# Ribonuclease P protein component from Psychroflexus: a minibinder, edit by edit

Target sequence: MAKQTIYKTERLKSRKAIDRLFSQRQFNKAFPLKLQYEITTNTHHQFAVVVPKRLHKHAVDRNKIKRQIREAFRLQKHELQQKVHFNMMFIYTSPQQLQFEQIFKAVKRHISFLNQLKS

Starting design, a minibinder of 86 residues: GPSLEESKAYAEKVLVAAARGEFDSLEELAAFIRQYSIGEIRGIIRVLKRNLREGKDIDDYERFLSKLIVPVAEEVLKEKEAEAAQ

Here is the predicted structure of the unmutated complex.
Amino acid sequence: MAKQTIYKTERLKSRKAIDRLFSQRQFNKAFPLKLQYEITTNTHHQFAVVVPKRLHKHAVDRNKIKRQIREAFRLQKHELQQKVHFNMMFIYTSPQQLQFEQIFKAVKRHISFLNQLKS
Amino acid sequence: GPSLEESKAYAEKVLVAAARGEFDSLEELAAFIRQYSIGEIRGIIRVLKRNLREGKDIDDYERFLSKLIVPVAEEVLKEKEAEAAQ
């Protein structure tokens, strides 16, 4: 396997796409992550990570959680085997800082969910 | 009606519940808001609109949640006001 790097093109940066994902009713829940997603015609997947400031007021804590979610996805993104490409937004819904293993398991469940979708 | 501080506390409860992913639909959000009185709902709306206008210390996700909550709260308020007028 090539390096499990998060490439620049895999980061969802478009404000319009992010706003659209917030408004979408397409989601899956696997605590502590909510996944909002859309199918796209892009040539690759893109994702964003949200840790609500309302739940985690200290930026250091939010940045740590964001890194854990990105790492969990980076290690497992090769298992996402759909023919379509997604825009994805992982939202951390726990008011507590959970163990990496819990985040890792949630990402695994979301990838399994995406693999089961009919395109 | 409730004080500004009480209204902030009620608004915080709605925002925290939303941020924790407790509402799978606008109907569930509306049901949660219905537990509050007319005066409390007015206070919640005022606080959220003020936060949106001032922009102080709210992130993009809370801005989205507030823009989602306000119209739902306004609809619930209209329903309660109509019921009280009968």
């Amino acid at each position: 396997m090539a390096k499990q790097t998060i490439y620049k093109t895999e980061r969802l940066k478009s404000r319009k796409a992010i706003d659209r994902l917030f408004s979408q009713r397409q989601f899956n829940k696997a605590f502590p992550l909510k996944l909002q997603y859309e199918i796209t015609t892009n040539t690759h997947h893109q994702f964003a990570v949200v840790v609500p400031k309302r739940l985690h007021k200290h930026a250091v804590d939010r940045n740590k959680i964001k890194r854990q979610i990105r790492e969990a996805f980076r290690l497992q993104k090769h298992e996402l085997q759909q023919k379509v490409h997604f825009n994805m937004m992982f939202i951390y819904t726990s008011p507590q800082q959970l163990q990496f293993e819990q985040i890792f398991k949630a990402v695994k469940r979301h990838i399994s969910f995406l693999n089961q979708l009919k395109s | 009606g409730p004080s500004l501080e009480e209204s902030k506390a009620y608004a915080e409860k709605v925002l925290v519940a939303a941020a924790r992913g407790e509402f799978d639909s606008l109907e569930e959000l509306a049901a949660f808001i219905r537990q509050y009185s007319i005066g409390e709902i007015r206070g919640i709306i005022r606080v959220l609109k003020r936060n949106l206008r001032e922009g102080k210390d709210i992130d993009d996700y809370e801005r989205f949640l507030s823009k989602l909550i306000v119209p739902v709260a306004e609809e619930v308020l209209k329903e309660k006001e109509a019921e009280a007028a009968q």

The structures here, and the verdicts on affinity, all come from computation; nothing was measured at the bench.

## L15F and F64H

The first candidate combined L15F, in helix 1 of the binder, with F64H, in helix 4. Set against the running best, at this point the starting design, the pair was expected to reduce affinity greatly. Leu15 had packed against the target's Arg54, and Phe15 did the same. Phe64 had packed against the target's Phe22; His64 kept that contact, and its side chain added a hydrogen bond to the backbone of Phe22. Nearby, however, the binder's Val16 lost its packing on Arg54 and Ala19 lost its packing on Pro52. Those losses may have contributed, but the contacts do not account for so large a drop. Neither replacement was kept.

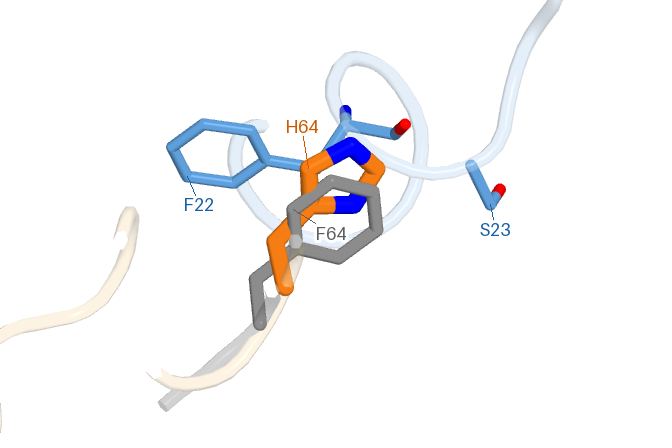
Close-up of F64H with the target's Phe22 and Ser23; the old side chain is gray, the new one orange and the target's residues blue. Only one of the repeated predictions is pictured each time, with dashes for its possible hydrogen bonds; only those that persist from model to model count as bonds in the text.

## L15P

This candidate made one replacement, L15P, in helix 1, and it was predicted to be strongly deleterious. In the running best, Leu15 rested its greasy side chain against the target's Arg54. With proline there, the model no longer placed the binder reliably, so no new contact can be described. The likely reason is that proline disrupts helices: its ring prevents the usual backbone hydrogen bond, and residue 15 lies within one. The running best stayed as it was.

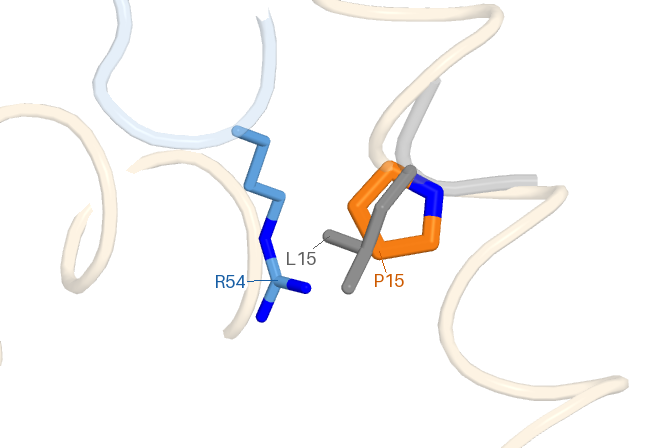
Close-up of L15P with the target's Arg54.

## R20H

R20H changed a residue near the end of helix 1, and a large loss of affinity was expected. Arg20 had packed on the target's Leu55 and Pro95, using the carbon-rich length of its side chain rather than a charge pair. No trustworthy arrangement was predicted for His20. Histidine is shorter and more rigid than arginine, so it may cover these two nonpolar residues less well. The replacement was dropped.

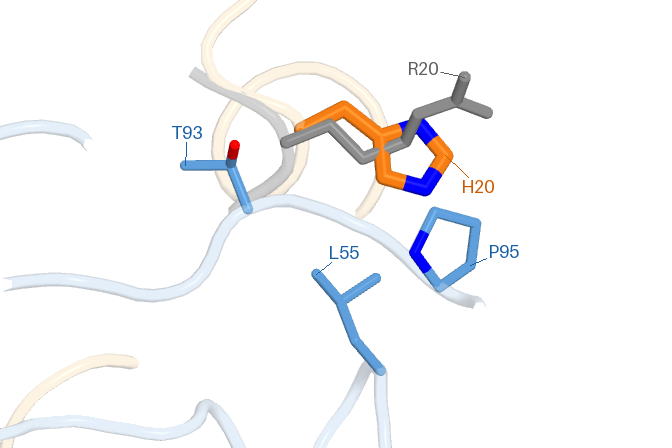
Close-up of R20H with the target's Leu55, Thr93 and Pro95.

## L15R and E62S

Here L15R, in helix 1, was paired with E62S, in helix 4. Together they were predicted to be strongly deleterious. Both positions face the target's Arg54 in the running best: Leu15 packed on it, and Glu62 formed a salt bridge with it. The variant's binding arrangement could not be predicted with confidence. A plausible reading is electrostatic, since the pair places a positive charge near Arg54 while removing a negative one. The two effects cannot be separated here, and neither edit was carried forward.

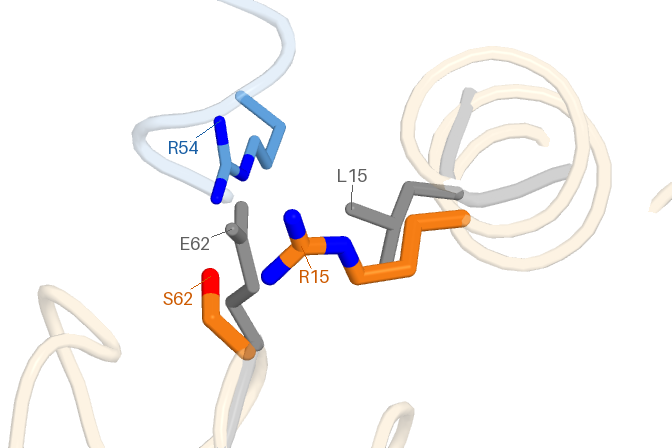
Close-up of L15R and E62S with the target's Arg54.

## D24F and D59E

This candidate changed two loop residues, D24F and D59E, and was expected to reduce affinity by a wide margin. Asp24 had formed a salt bridge with the target's Lys29 and packed on its Phe27. Asp59 had packed on Lys53, its side chain hydrogen-bonded to that residue's backbone. Neither new residue could be placed with any certainty. Phenylalanine cannot pair with Lys29's charge, which may explain part of the loss. Glutamate keeps the charge of aspartate but is longer, and its share of the result is unknown. The running best was unchanged.

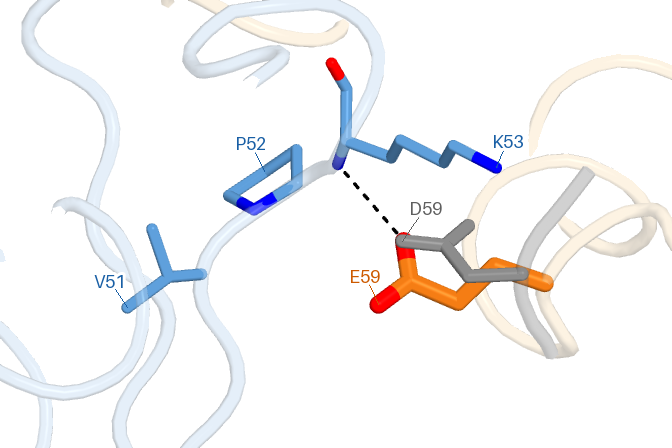
Close-up of D59E with the target's Val51, Pro52 and Lys53.

## E62W

E62W was made alone, in helix 4, and was predicted to be deleterious to a large degree. Glu62 had held a salt bridge with the target's Arg54. The model offered no dependable position for Trp62. Tryptophan is large and uncharged, so it could not replace that salt bridge, and this is the simplest explanation. Glu62 was retained.

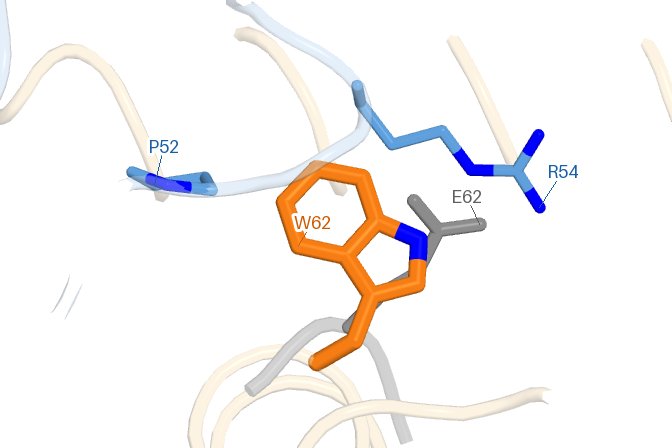
Close-up of E62W with the target's Pro52 and Arg54.

## D24Y and D59L

The same two loop positions changed again, this time as D24Y and D59L. The predicted effect was a severe loss of affinity. The running best still had Asp24 paired with the target's Lys29 and packed on Phe27, and Asp59 bonded to the backbone of Lys53. How the variant would sit on the target was left unresolved. Both replacements remove a negative charge beside a target lysine, which probably hurt, although the pair does not show which change mattered more. Neither was adopted.

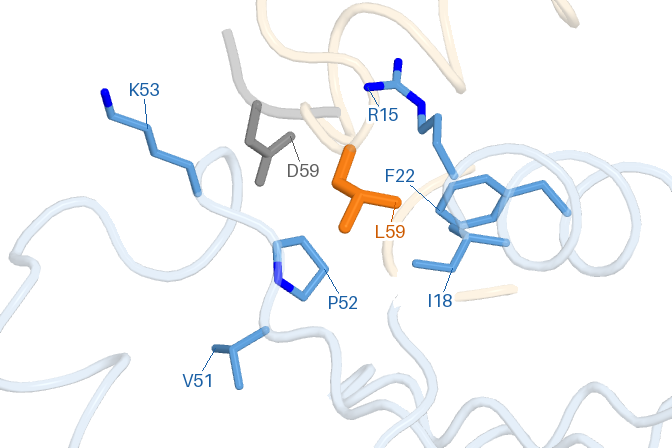
Close-up of D59L, with the variant laid onto the earlier design's pose, and the target's Arg15, Ile18, Phe22, Val51, Pro52 and Lys53.

## R20L and E62I

R20L, in helix 1, came together with E62I, in helix 4, and the combination was expected to reduce affinity greatly. Arg20 had covered the target's Leu55 and Pro95, while Glu62 had its salt bridge with Arg54. The new side chains had no reliably predicted contacts. Isoleucine cannot form a salt bridge, so the loss of Glu62 is a reasonable suspect. What leucine did at position 20 cannot be told from this pair. The running best carried on unaltered.

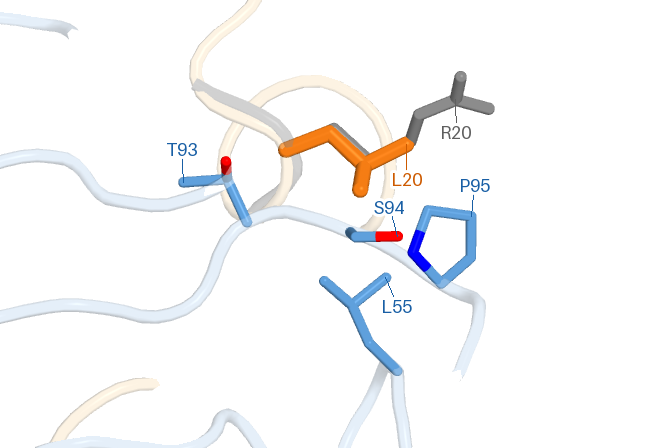
Close-up of R20L, with the variant laid onto the earlier design's pose, and the target's Leu55, Thr93, Ser94 and Pro95.

## G21K and D60E

This candidate joined G21K, in the loop after helix 1, to D60E, at the start of helix 4. It was predicted to be strongly deleterious. Gly21 had made a hydrogen bond to the target's Lys29 through its own backbone, and Asp60 had formed a salt bridge with Arg15. The variant yielded no convincing pose. Lysine brings bulk and a positive charge close to Lys29, and either could disturb the glycine's contact. Glutamate preserves the charge at position 60, but its separate effect is unknown. Both edits were set aside.

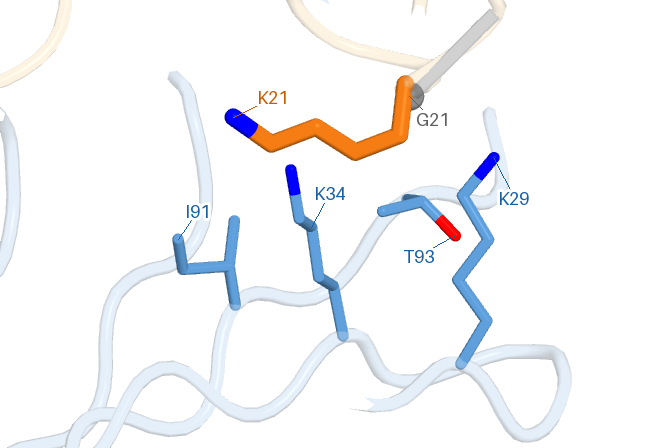
Close-up of G21K with the target's Lys29, Lys34, Ile91 and Thr93.

## E62H

E62H was another single replacement in helix 4, and it too was expected to reduce affinity greatly. It took away the glutamate that paired with the target's Arg54, and His62 could not be located confidently in the model. Histidine is neutral or positive, never negative, so it cannot supply the charge that Arg54 had been matched with. That inference also fits E62W. Glu62 stayed in the running best.

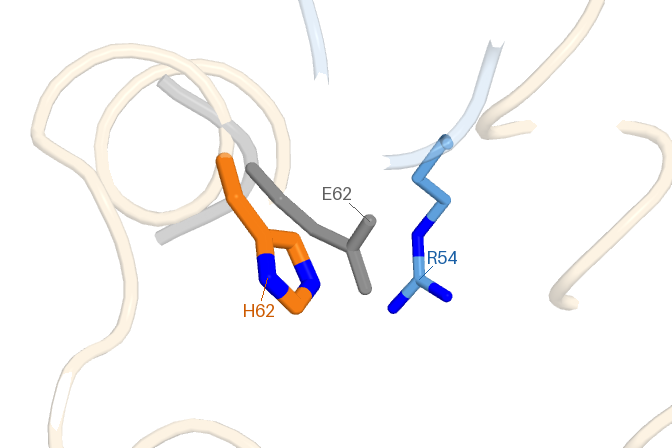
Close-up of E62H with the target's Arg54.

## V16E and R20T

Two helix 1 residues changed here, V16E and R20T, and the pair was predicted to be highly deleterious. Val16 had packed on the target's Arg54, and Arg20 on Leu55 and Pro95. No settled contacts were predicted for either new residue. Threonine is much shorter than arginine and probably leaves Leu55 and Pro95 less covered. Glu16 might have been expected to suit Arg54 by charge, so the contacts give no clear account of its part. The replacements were not kept.

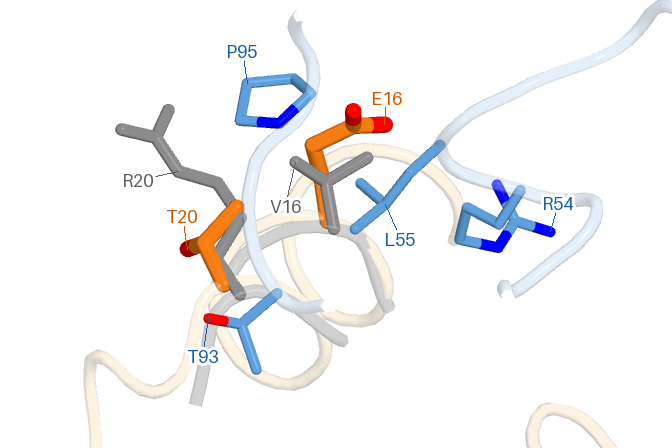
Close-up of V16E and R20T with the target's Arg54, Leu55, Thr93 and Pro95.

## R20K and D59E

R20K, in helix 1, was combined with D59E, in the loop before helix 4. A large drop in affinity was expected. Arg20 had packed on the target's Leu55 and Pro95; Asp59 had packed on Lys53 and bonded to its backbone. The model was unsure where either replacement would lie. Both edits preserve charge, so charge alone does not explain the result. The altered length at position 59 may matter, but D59E was never tested by itself. The running best remained in place.

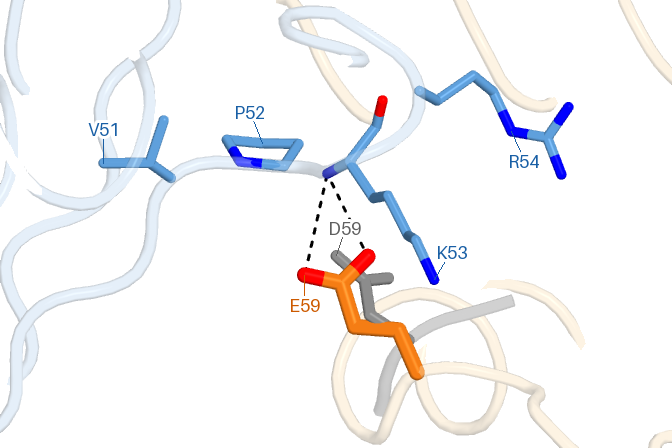
Close-up of D59E with the target's Val51, Pro52, Lys53 and Arg54.

## E12D and R20M

This candidate carried E12D and R20M, both in helix 1, and was predicted to be beneficial. Glu12 had made only a glancing contact with the target's Arg54, whereas Asp12 formed a salt bridge with it. Met20 packed on Leu55 and Pro95, just as Arg20 had. Methionine is long, flexible and uncharged, which should suit that nonpolar pair. Because the edits arrived together, the gain cannot be assigned to either one. Both were carried forward into a new running best.

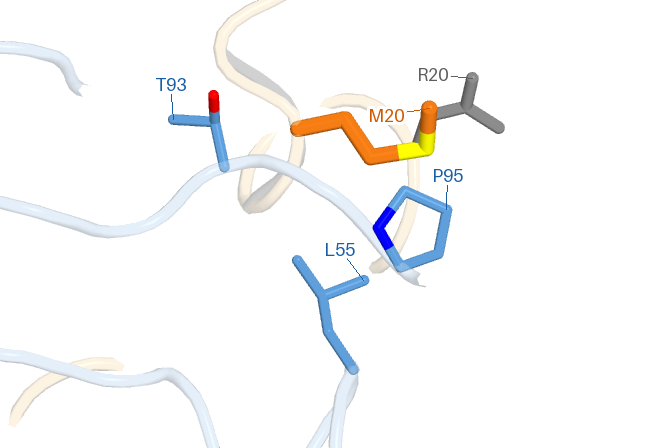
Close-up of R20M with the target's Leu55, Thr93 and Pro95.

## D60L

D60L was tested alone at the start of helix 4 and was expected to enhance affinity. Asp60 had paired with the target's Arg15 in the starting design, but in the new running best it had no lasting contact with the target. Leu60 packed on both Arg15 and Phe22. Leucine's nonpolar side chain probably suits the aromatic ring of Phe22 better than a small charged one does. The replacement was carried forward, joining E12D and R20M.

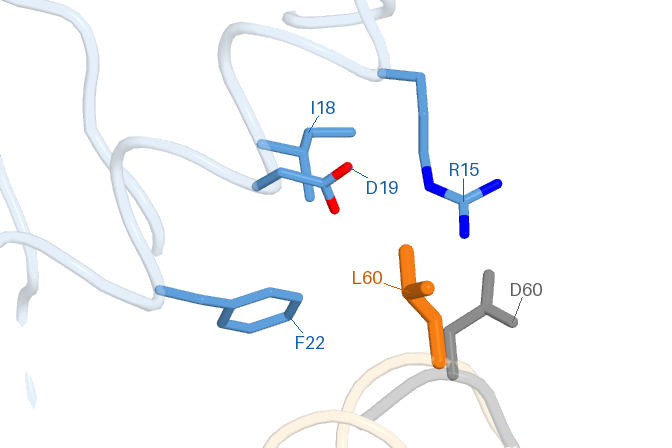
Close-up of D60L with the target's Arg15, Ile18, Asp19 and Phe22.

## A19L

A19L enlarged a small side chain in helix 1 and was predicted to be about neutral. Ala19 had packed on the target's Pro52 and Leu55. Leu19 kept both contacts and added Arg54, while the binder's Val16 gained packing on Leu55. Elsewhere, Leu60 lost its contact with Phe22, and Tyr61 lost its contact with Pro52. The larger side chain seems to have gained contacts in one place at the cost of others. With no clear advantage, it was not adopted.

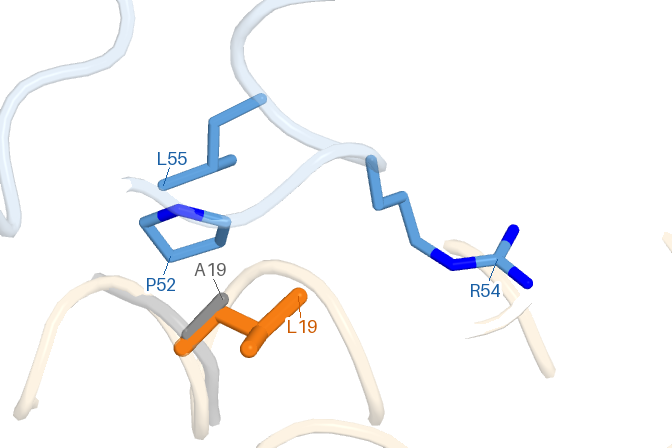
Close-up of A19L with the target's Pro52, Arg54 and Leu55.

## V16L and F64M

V16L, in helix 1, and F64M, in helix 4, made little predicted difference together. Leu16 packed on the target's Arg54, as Val16 had. Phe64 had packed on Phe22 and Ser23; Met64 kept Phe22 and exchanged Ser23 for Ile18. The binder's Leu65 and Leu68 gained contact with Phe22, but Leu60 lost it, Ala19 let go of Pro52, and Asp24 no longer packed on Phe27. These gains and losses may roughly cancel. The running best was left alone.

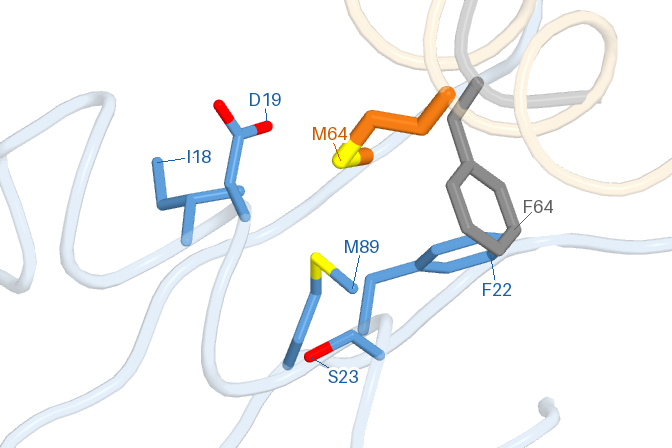
Close-up of F64M with the target's Ile18, Asp19, Phe22, Ser23 and Met89.

## L15N and D59P

This candidate paired L15N, in helix 1, with D59P, in the loop before helix 4, and was predicted to be severely deleterious. Leu15 had packed on the target's Arg54, and Asp59 had used its side chain to bond to the backbone of Lys53. The variant's interface could not be modelled with confidence. Proline has no polar side chain with which to make that hydrogen bond, a likely contributor, though asparagine's effect is mixed in. Neither edit was retained.

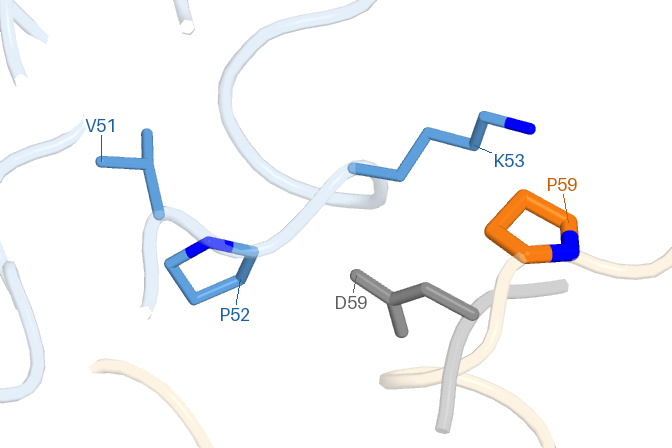
Close-up of D59P, with the variant laid onto the earlier design's pose, and the target's Val51, Pro52 and Lys53.

## L60Y and E62A

L60Y and E62A, both in helix 4, were expected to reduce affinity greatly as a pair. Leu60 had packed on the target's Arg15 and Phe22, and Glu62 had its salt bridge with Arg54. No firm position emerged for either new side chain. Alanine cannot pair with Arg54's charge, which agrees with the results of E62W and E62H. Whether tyrosine at position 60 also did harm cannot be judged. The running best stood.

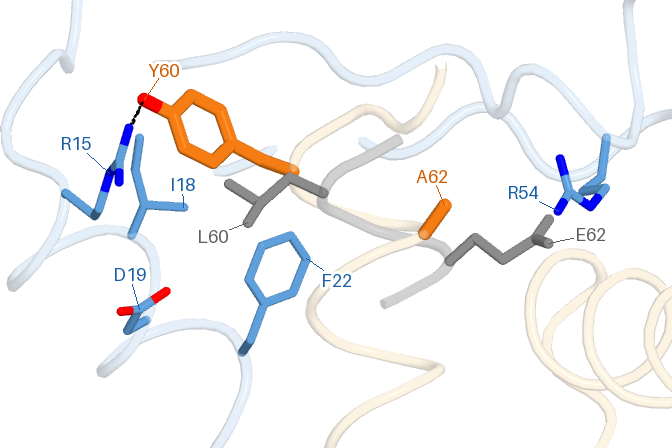
Close-up of L60Y and E62A with the target's Arg15, Ile18, Asp19, Phe22 and Arg54.

## The overall best

The overall best was the candidate that combined E12D, R20M and D60L. It was predicted to bind far better than the starting design, and its interface was modelled with confidence.

Overall best sequence: GPSLEESKAYADKVLVAAAMGEFDSLEELAAFIRQYSIGEIRGIIRVLKRNLREGKDIDLYERFLSKLIVPVAEEVLKEKEAEAAQ

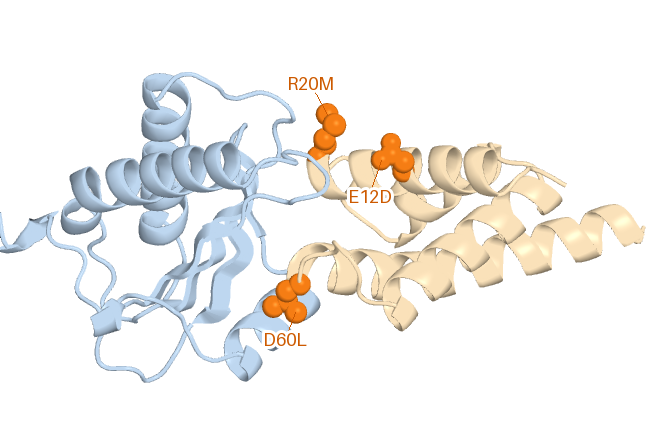
The whole final complex, with the target in pale blue, the binder in pale orange, and the side chains that differ from the start as orange spheres.

## What this target wants from a binder

The predictions favor negative charge around the target's Arg54. Glu62 has the clearest support: tryptophan and histidine, each tested alone, were both strongly unfavorable, and every other change there came in a pair that was too. Asp12 adds a second acid facing Arg54, though its benefit was never separated from that of Met20.

Beside those acids, helix 1 needs nonpolar side chains. Leu15 packs on Arg54, and proline there should be avoided; phenylalanine, arginine and asparagine appeared only in unfavorable pairs. Position 16 accepted leucine without a clear change, in a pair, while glutamate came in an unfavorable one. Ala19 can be enlarged to leucine, with no predicted gain. At position 20, facing Leu55 and Pro95, long, uncharged methionine was part of an improvement, and histidine alone was strongly unfavorable. Leucine, threonine and lysine remain unresolved, because each was tested with another edit.

The loops appear to want Asp24 near Lys29, Gly21 bonding to Lys29 through its backbone, and Asp59 bonding to the backbone of Lys53. Every change at these positions came in a strongly unfavorable pair, so keeping them is prudent rather than proven.

Around Phe22, helix 4 favors nonpolar contact. Leu60 has direct support from a single replacement. Phe64 could become methionine with little predicted change, in a pair, whereas histidine came in an unfavorable one. Tyr61, which packs on Phe22, Val50, Pro52 and Ile91, was never varied, so its importance is inferred from its contacts alone.